# Substitutions in a minibinder against a bacterial SnoaL-like domain

The surface covered by the binder is a run of β-strands, with their adjoining loops, on a bacterial SnoaL-like domain-containing protein. The binder is a helical protein of 94 residues. All structures and binding outcomes described here are computed predictions, not measurements.

Target sequence: MLKELTERYIKVFGEKDLNSVSLLFDDDFVLEDPIVKRVEGKSKSLEIVKNIFNSCDKLSFSAKNIYMEDDITIIEFVLVLDKQRLEGVDIIKWENEKMKELRAYLDIPKG

Starting binder: SEEAKKKIKKILEKIEKFMEKAYSEPPEKAKKEYEEIEKDLEELVKLIENKEDRKRVLIPAVLIKFQARRYAKYPDPRAREIYERLKKVLKEIQ

Backbone model:
Amino acid sequence: MLKELTERYIKVFGEKDLNSVSLLFDDDFVLEDPIVKRVEGKSKSLEIVKNIFNSCDKLSFSAKNIYMEDDITIIEFVLVLDKQRLEGVDIIKWENEKMKELRAYLDIPKG
Amino acid sequence: SEEAKKKIKKILEKIEKFMEKAYSEPPEKAKKEYEEIEKDLEELVKLIENKEDRKRVLIPAVLIKFQARRYAKYPDPRAREIYERLKKVLKEIQ
Repeated sequence: MLKELTERYIKVFGEKDLNSVSLLFDDDFVLEDPIVKRVEGKSKSLEIVKNIFNSCDKLSFSAKNIYMEDDITIIEFVLVLDKQRLEGVDIIKWENEKMKELRAYLDIPKG
Repeated sequence: SEEAKKKIKKILEKIEKFMEKAYSEPPEKAKKEYEEIEKDLEELVKLIENKEDRKRVLIPAVLIKFQARRYAKYPDPRAREIYERLKKVLKEIQ
């Protein structure tokens, strides 16, 4: 079920487990967020994730809420990278139990 | 459905009022207003029979919950864009 797959993504991302994250990405996976814009392809997207994992010593990724409808799940998340706390929303489109697209929206503190 | 149409019209009115005055109000009052909009959207999603239309409302409904707090603090064109997008979706599914 998509909720269980989404919870697995949250768990393995929080553990910095790049290999397990890779198993969830479709070969044509697309990552989109306000920082990296649009990244097409599983390999390029995993490099972004690897850079996030390498950017910090401690990573915590948790869901305040998970929403599901049809072929999408939505995570209202808290991401902590060392001492920096970020909140946001990940919108994940699923196909054949793989992540086809993730669009992220971040609540960047007032800058 | 007729019930969904009535709910949509009411939500659109609340959104326009909120966008007009949110950052000119105390934060606690603005919070109550966007929480009402969020509750109405959750109820609306349950009234929509078409799964694609439910997704089209659910996505911006969650984004508004996240961004409404930001918009109520200060005028932010990107938060406004999410409200405008939601209005467009609601008008299209009427």

Initially, the binder's third helix lays L58, I59, V62, L63 and F66 across a hydrophobic patch formed by target Y67, I72, I74, V89, I91 and Y105. Binder R54, K55, K65 and R70 pair with acidic residues around it. Each mutant is compared with the baseline, the best design up to that point, and all substitutions are in the binder.

## 1. K55R/V62K/L63I/F66V

Following K55R/V62K/L63I/F66V, the binder is predicted to bind far more weakly. No reliable pose emerges, and the baseline stands. V62 normally rests on target Y67, I74 and V89, where a lysine would probably bury its charge. Valine at 66 also offers less surface than phenylalanine, though the four effects cannot be separated.

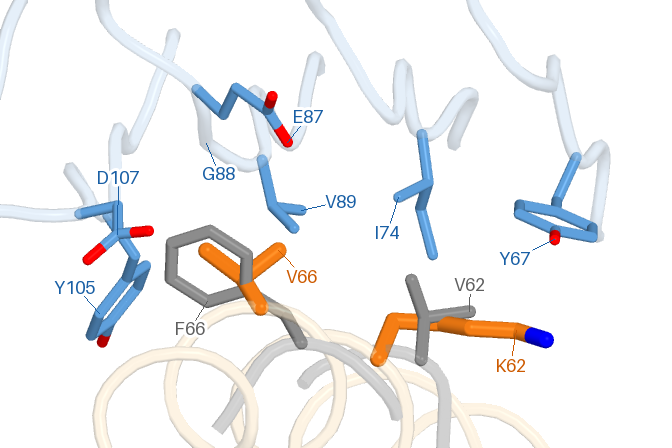
F66V and V62K near target Y67, I74, V89 and Y105, with old side chains gray, new ones orange and target residues blue. Each close-up shows one of several predicted models, with close polar atoms joined by dashes; a bond that most other predictions lack is treated as absent in the text.

## 2. R56E/F66H/R69Q/R70H

If we introduce R56E/F66H/R69Q/R70H, the model predicts tighter binding, and this mutant becomes the baseline. H66 keeps a ring against target V89 and Y105 while adding a hydrogen bond to D107, which may suit the boundary between nonpolar and acidic surface. Q69 hydrogen-bonds to target K64, and H70 trades the arginine's bonds to target D107 and I108 for one to E87. Binder R78 gains a bond to the target backbone at L106, while position 56 stays off the interface. The gain belongs to the set as a whole.

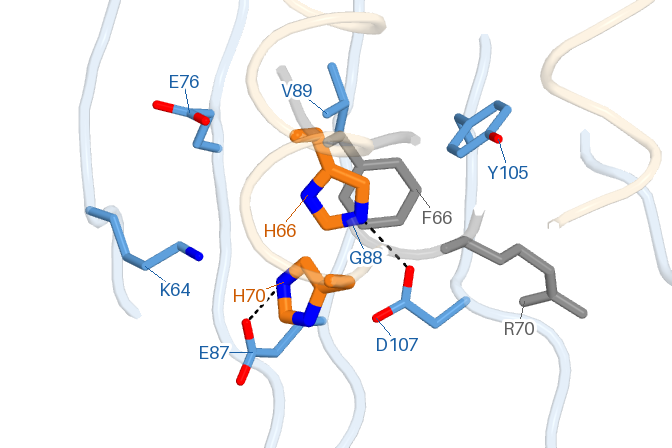
F66H and R70H among target E87, V89, Y105 and D107.

## 3. R54M/I59L/R78F/A79L

For the R54M/I59L/R78F/A79L mutant, we would expect binding far weaker than the baseline's. No dependable pose is found, and the set is dropped. Methionine cannot maintain R54's salt bridge to target E69, nor can a phenylalanine side chain replace R78's hydrogen bond. I59L may also disturb the fit against target I72 and I91.

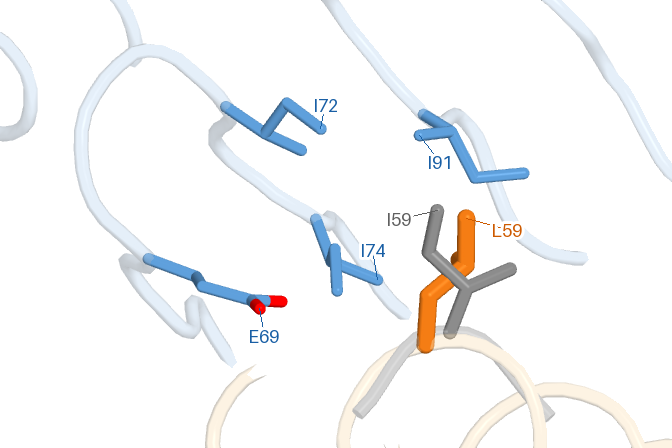
I59L beside target I72, I74 and I91.

## 4. K51E/V62L

Following K51E/V62L, predicted binding falls sharply. The complex has no trustworthy pose, and the baseline is kept. V62 sits among target Y67, I74, E76 and V89, where leucine may be too long. K51 only grazes target D70, but a glutamate there could repel it, so either substitution may be responsible.

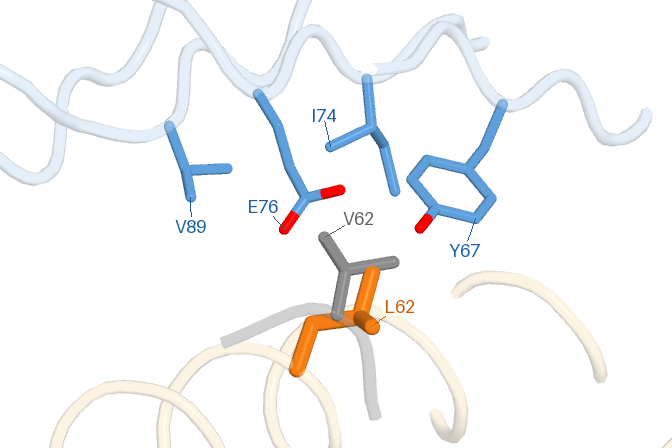
V62L near target Y67, I74, E76 and V89, with the mutant laid onto the earlier design's pose.

## 5. K51N/L63W/H66E/R78V

If we introduce K51N/L63W/H66E/R78V, we expect much looser binding. The model cannot place this mutant with confidence, and it is discarded. Tryptophan may crowd the site L63 occupies on target V89 and Y105, while E66 would bring a negative charge close to target E87 and D107. The hydrogen-bonding side chain at 78 is removed too.

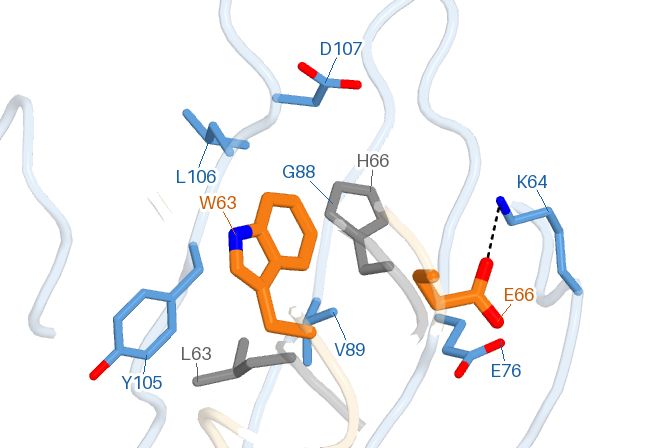
H66E and L63W near target V89, Y105 and D107.

## 6. K51V/E52D/L58F/Q67L

For the K51V/E52D/L58F/Q67L mutant, computed binding is far below the baseline's. Its pose is unresolved, and nothing is carried forward. L58 lies against target Y67 and I74, where a rigid ring may fit poorly. Q67L gives up a hydrogen bond to target Y105, and E52D leaves an acid near target D70.

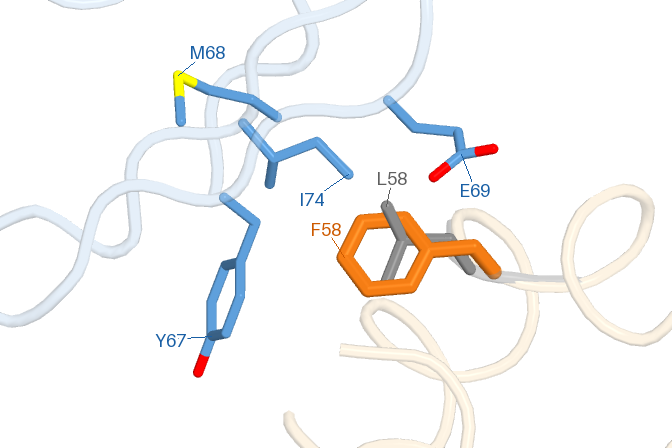
L58F beside target Y67 and I74.

## 7. A61I/Q69R/Y74K

Following A61I/Q69R/Y74K, the binder is predicted to bind more weakly, so the baseline remains. R69 exchanges the hydrogen bond to target K64 for a like-charge approach. It forms a salt bridge with target E76, but binder K65 loses its own, suggesting competition for one partner. K74 loses the tyrosine's light contact with target I108 and K110, and I61 makes no lasting contact.

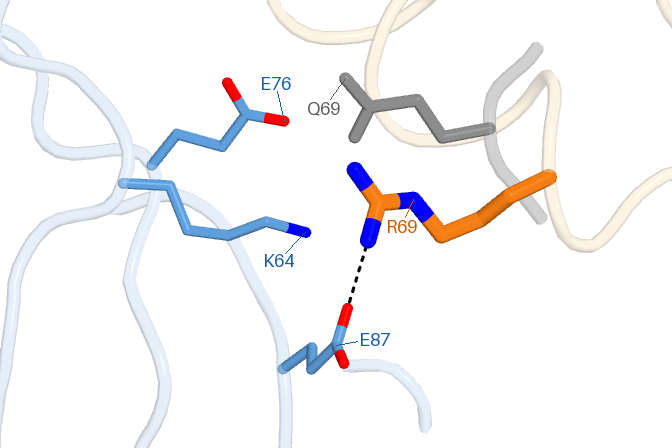
Q69R among target K64, E76 and E87.

## 8. R54T/H66N

If we introduce R54T/H66N, the prediction is far looser binding. No credible pose results, and both substitutions are dropped. Threonine cannot form a salt bridge with target E69. Asparagine can still hydrogen-bond, but probably covers target E87, G88, V89 and Y105 less well than histidine does.

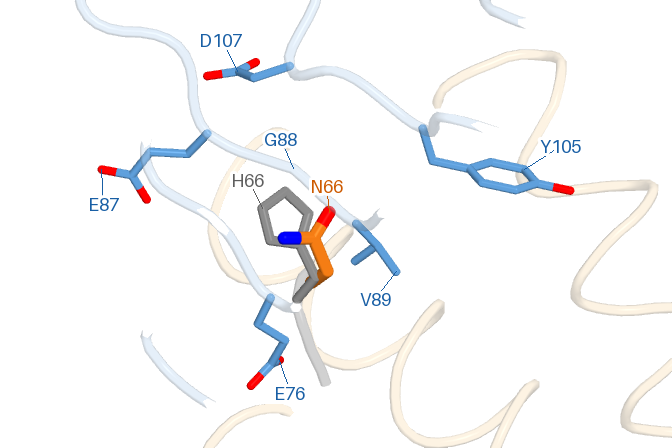
H66N near target E87, G88, V89, Y105 and D107.

## 9. Q69R/H70Q/P75Y/V89I

For the Q69R/H70Q/P75Y/V89I mutant, we would expect binding stronger than the baseline's, and all four substitutions are kept. Q70 hydrogen-bonds to target D107 instead of E87, and Y75 reaches target K110. Binder I89 makes no steady contact, but binder M19 and L90 now meet target Y105 and Y67, respectively. This wider footprint may outweigh the loss of R78's backbone bond. R69 again lies near target K64, so that unfavorable pairing is evidently tolerable in some settings.

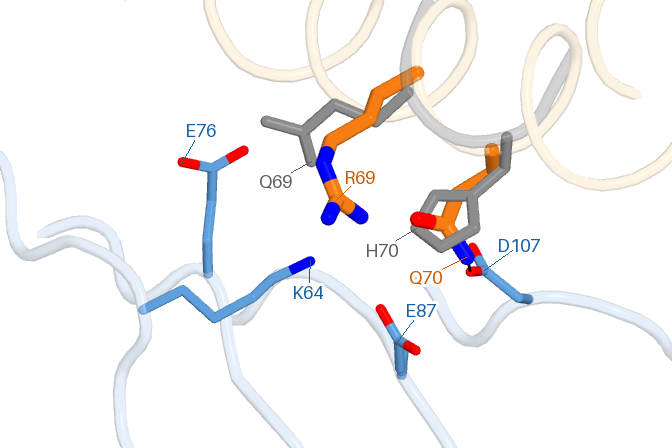
H70Q and Q69R near target K64, E76, E87 and D107.

## 10. A22K/Y74K

Following A22K/Y74K, modelled binding is much weaker, and the baseline is unchanged. Neither lysine holds a contact with the target, and the pose shifts. Binder R69 gains a salt bridge to target E87, but binder M19, K55 and H66 lose interactions with target Y105, D70 and D107, respectively. Y74 only brushes target E87, yet this second setback with Y74K hints that its ring matters.

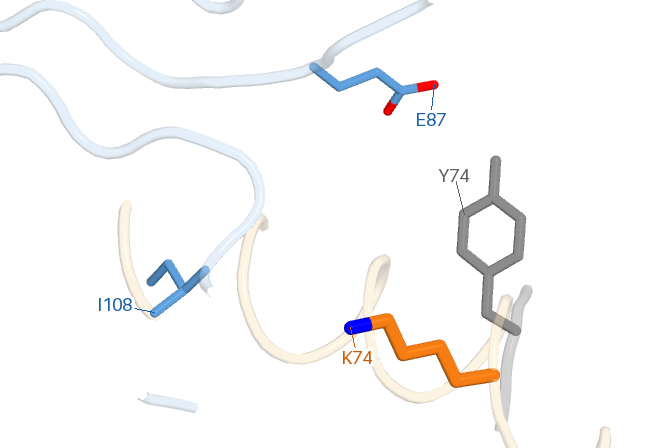
Y74K near target E87 and I108.

## 11. I8V/K29E/Y71F/Y74R

If we introduce I8V/K29E/Y71F/Y74R, we expect far looser binding, and the set is rejected. R74 gains a hydrogen bond to the backbone of target I108, but binder M19, K55 and H66 lose packing against target Y105, I72 and D107, respectively. The other three positions have no steady target contact, so any effect they have is presumably through the binder's fold.

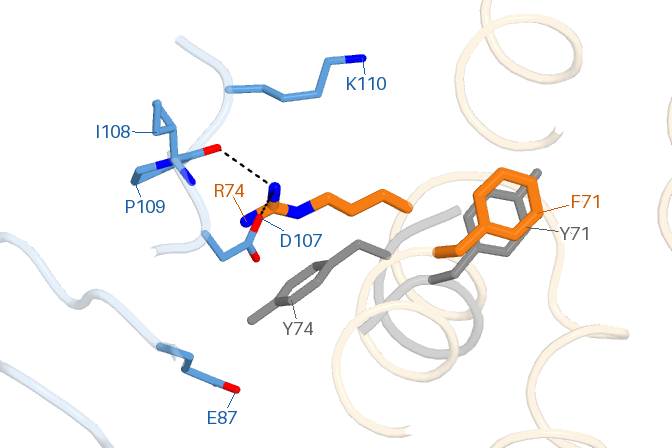
Y74R and Y71F near target E87, D107, I108, P109 and K110.

## 12. I15L/A22K/Y71I

For the I15L/A22K/Y71I mutant, predicted binding is far weaker than the baseline's, and it is set aside. None of these positions steadily touches the target before or after. Nevertheless, binder H66 and Q70 lose their hydrogen bonds to target D107, and M19 leaves target Y105. Altered packing within the binder is a plausible cause.

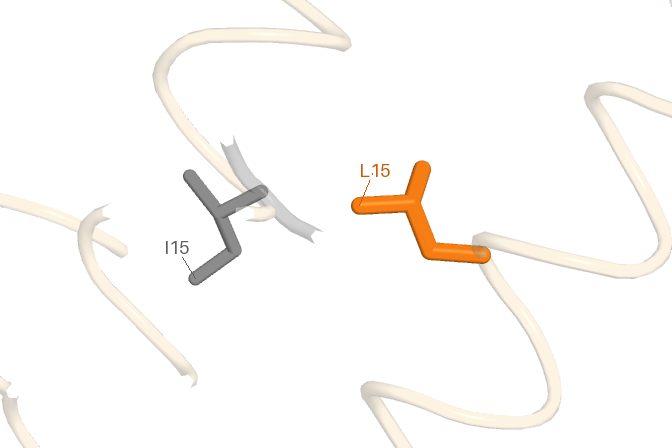
I15L, with the old binder laid onto the new pose and no target residue close enough to be drawn.

## 13. I11L/K31L/Y34M

Following I11L/K31L/Y34M, the binder is predicted to bind more strongly, and the mutant becomes the baseline. These positions, in the first two helices, make no steady target contact. Elsewhere, binder Y74 gains a hydrogen bond to target E87, while L63 loses contact with target I91. The contacts do little to explain the gain, though leucine and methionine both favor helices and may stabilize the fold.

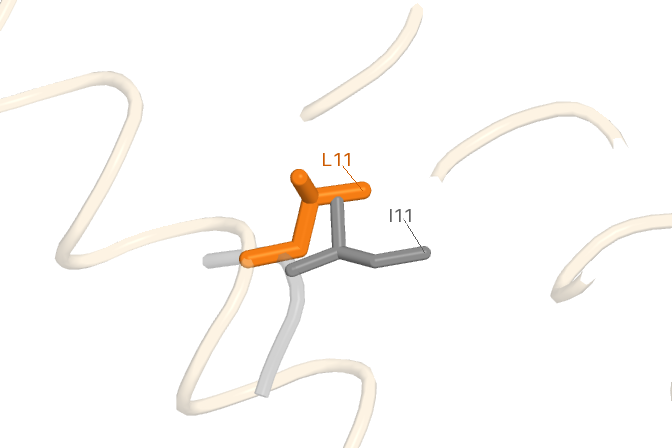
I11L, with no target residue close enough to be drawn.

## 14. E16A/R54D/L63F/Y74F

If we introduce E16A/R54D/L63F/Y74F, the model predicts much looser binding. It finds no convincing pose, and the baseline holds. E16A and Y74F remove the groups that hydrogen-bond to target Y105 and E87, respectively. R54D sets an acid opposite target E69, and L63F puts a ring where leucine fits against target V89 and Y105. Any of these could contribute.

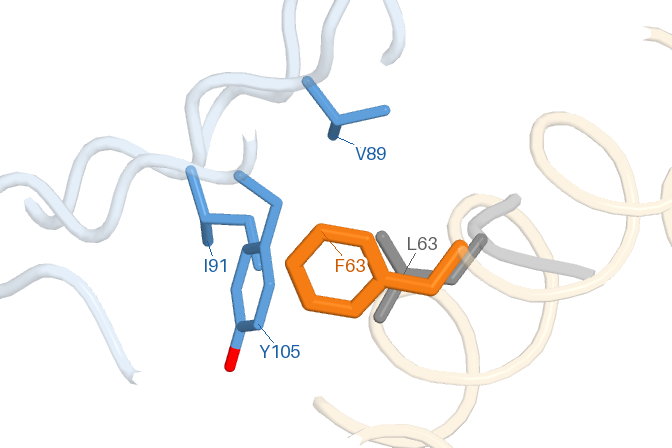
L63F beside target V89, I91 and Y105.

## 15. A22K/P60L

For the A22K/P60L mutant, we would expect binding stronger than the baseline's, and both substitutions are retained. K22 forms a salt bridge with target D107, and binder Y23 hydrogen-bonds to the same aspartate as H66 releases it. Binder Y74 gains packing on target P109, while K51 and K55 lose their interactions with target D70. L60 makes no steady contact, but replacing proline may regularize the third helix. Since K22 has no partner in mutants 10 and 12, its value appears to depend on the surrounding sequence.

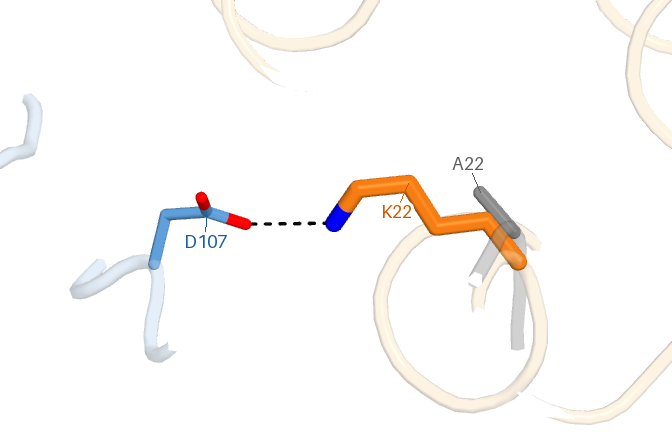
A22K beside target D107.

## 16. V62A/H66L/L90A

Following V62A/H66L/L90A, the binder is predicted to bind about as strongly as before, and the baseline stays. A62 keeps only target V89 among the valine's partners. L66 covers target E87, G88 and V89 as histidine does and adds D107, while A90 still touches target Y67. Binder K73 and Y74 lose their bonds to target E87, but K55 regains its salt bridge to target D70. Gains and losses may roughly cancel.

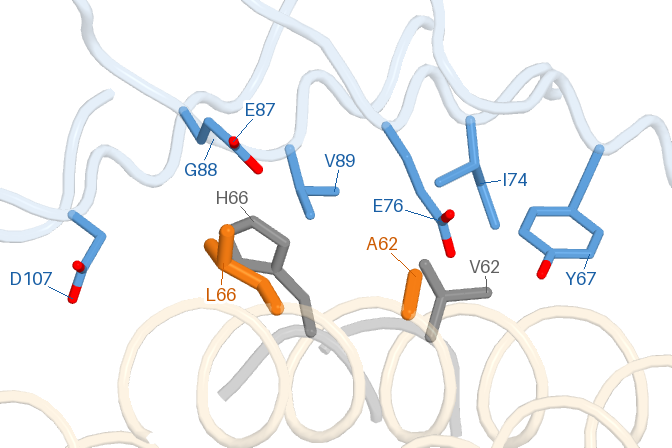
H66L and V62A near target Y67, I74, E87, V89 and D107.

## What the predictions favor

The best design overall is mutant 15, which incorporates the changes from mutants 2, 9 and 13. It is predicted to bind far more strongly than the starting binder, with a confidently modelled interface.

Final binder: SEEAKKKIKKLLEKIEKFMEKKYSEPPEKALKEMEEIEKDLEELVKLIENKEDRKEVLILAVLIKHQARQYAKYYDPRAREIYERLKKILKEIQ

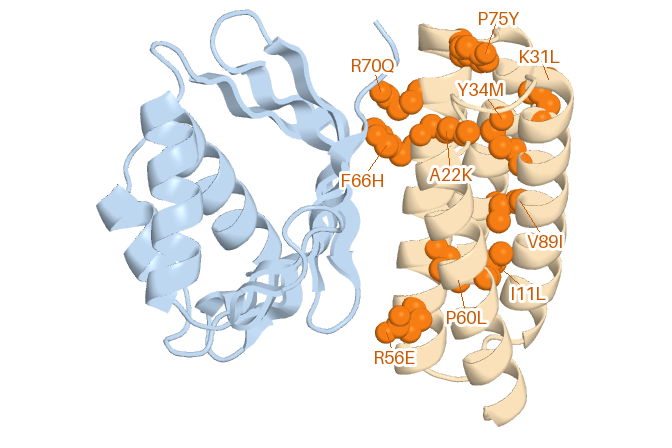
The final complex, with the target pale blue, the binder pale orange and side chains that differ from the start shown as orange spheres.

Because substitutions always come in groups, preferences at single positions remain inferences. The predictions favor aliphatic side chains at the center: binder L58, I59, V62 and L63 over target Y67, I72, I74, V89, I91 and Y105. Position 62 accepts valine or, alongside other changes, alanine. At 66, phenylalanine, histidine and leucine are all accommodated, suggesting a need for enough bulk to cover target E87 to V89.

The acidic rim favors basic and hydrogen-bonding partners. Binder R54 lies against target E69, K55 pairs with D71, and K65 with E76. Binder R69, K73 and Y74 engage target E87, while K22, Y23 and Q70 engage target D107. Binder E16 and M19 extend the interface over target Y105.

The predictions argue against longer or charged side chains at 62, aromatic rings at 58 and 63, and acids facing the target's acidic residues. Every mutant that replaces R54 or Y74 also fares worse. Positions away from the interface deserve equal care, since changes confined to them accompany both a predicted gain and a large predicted loss.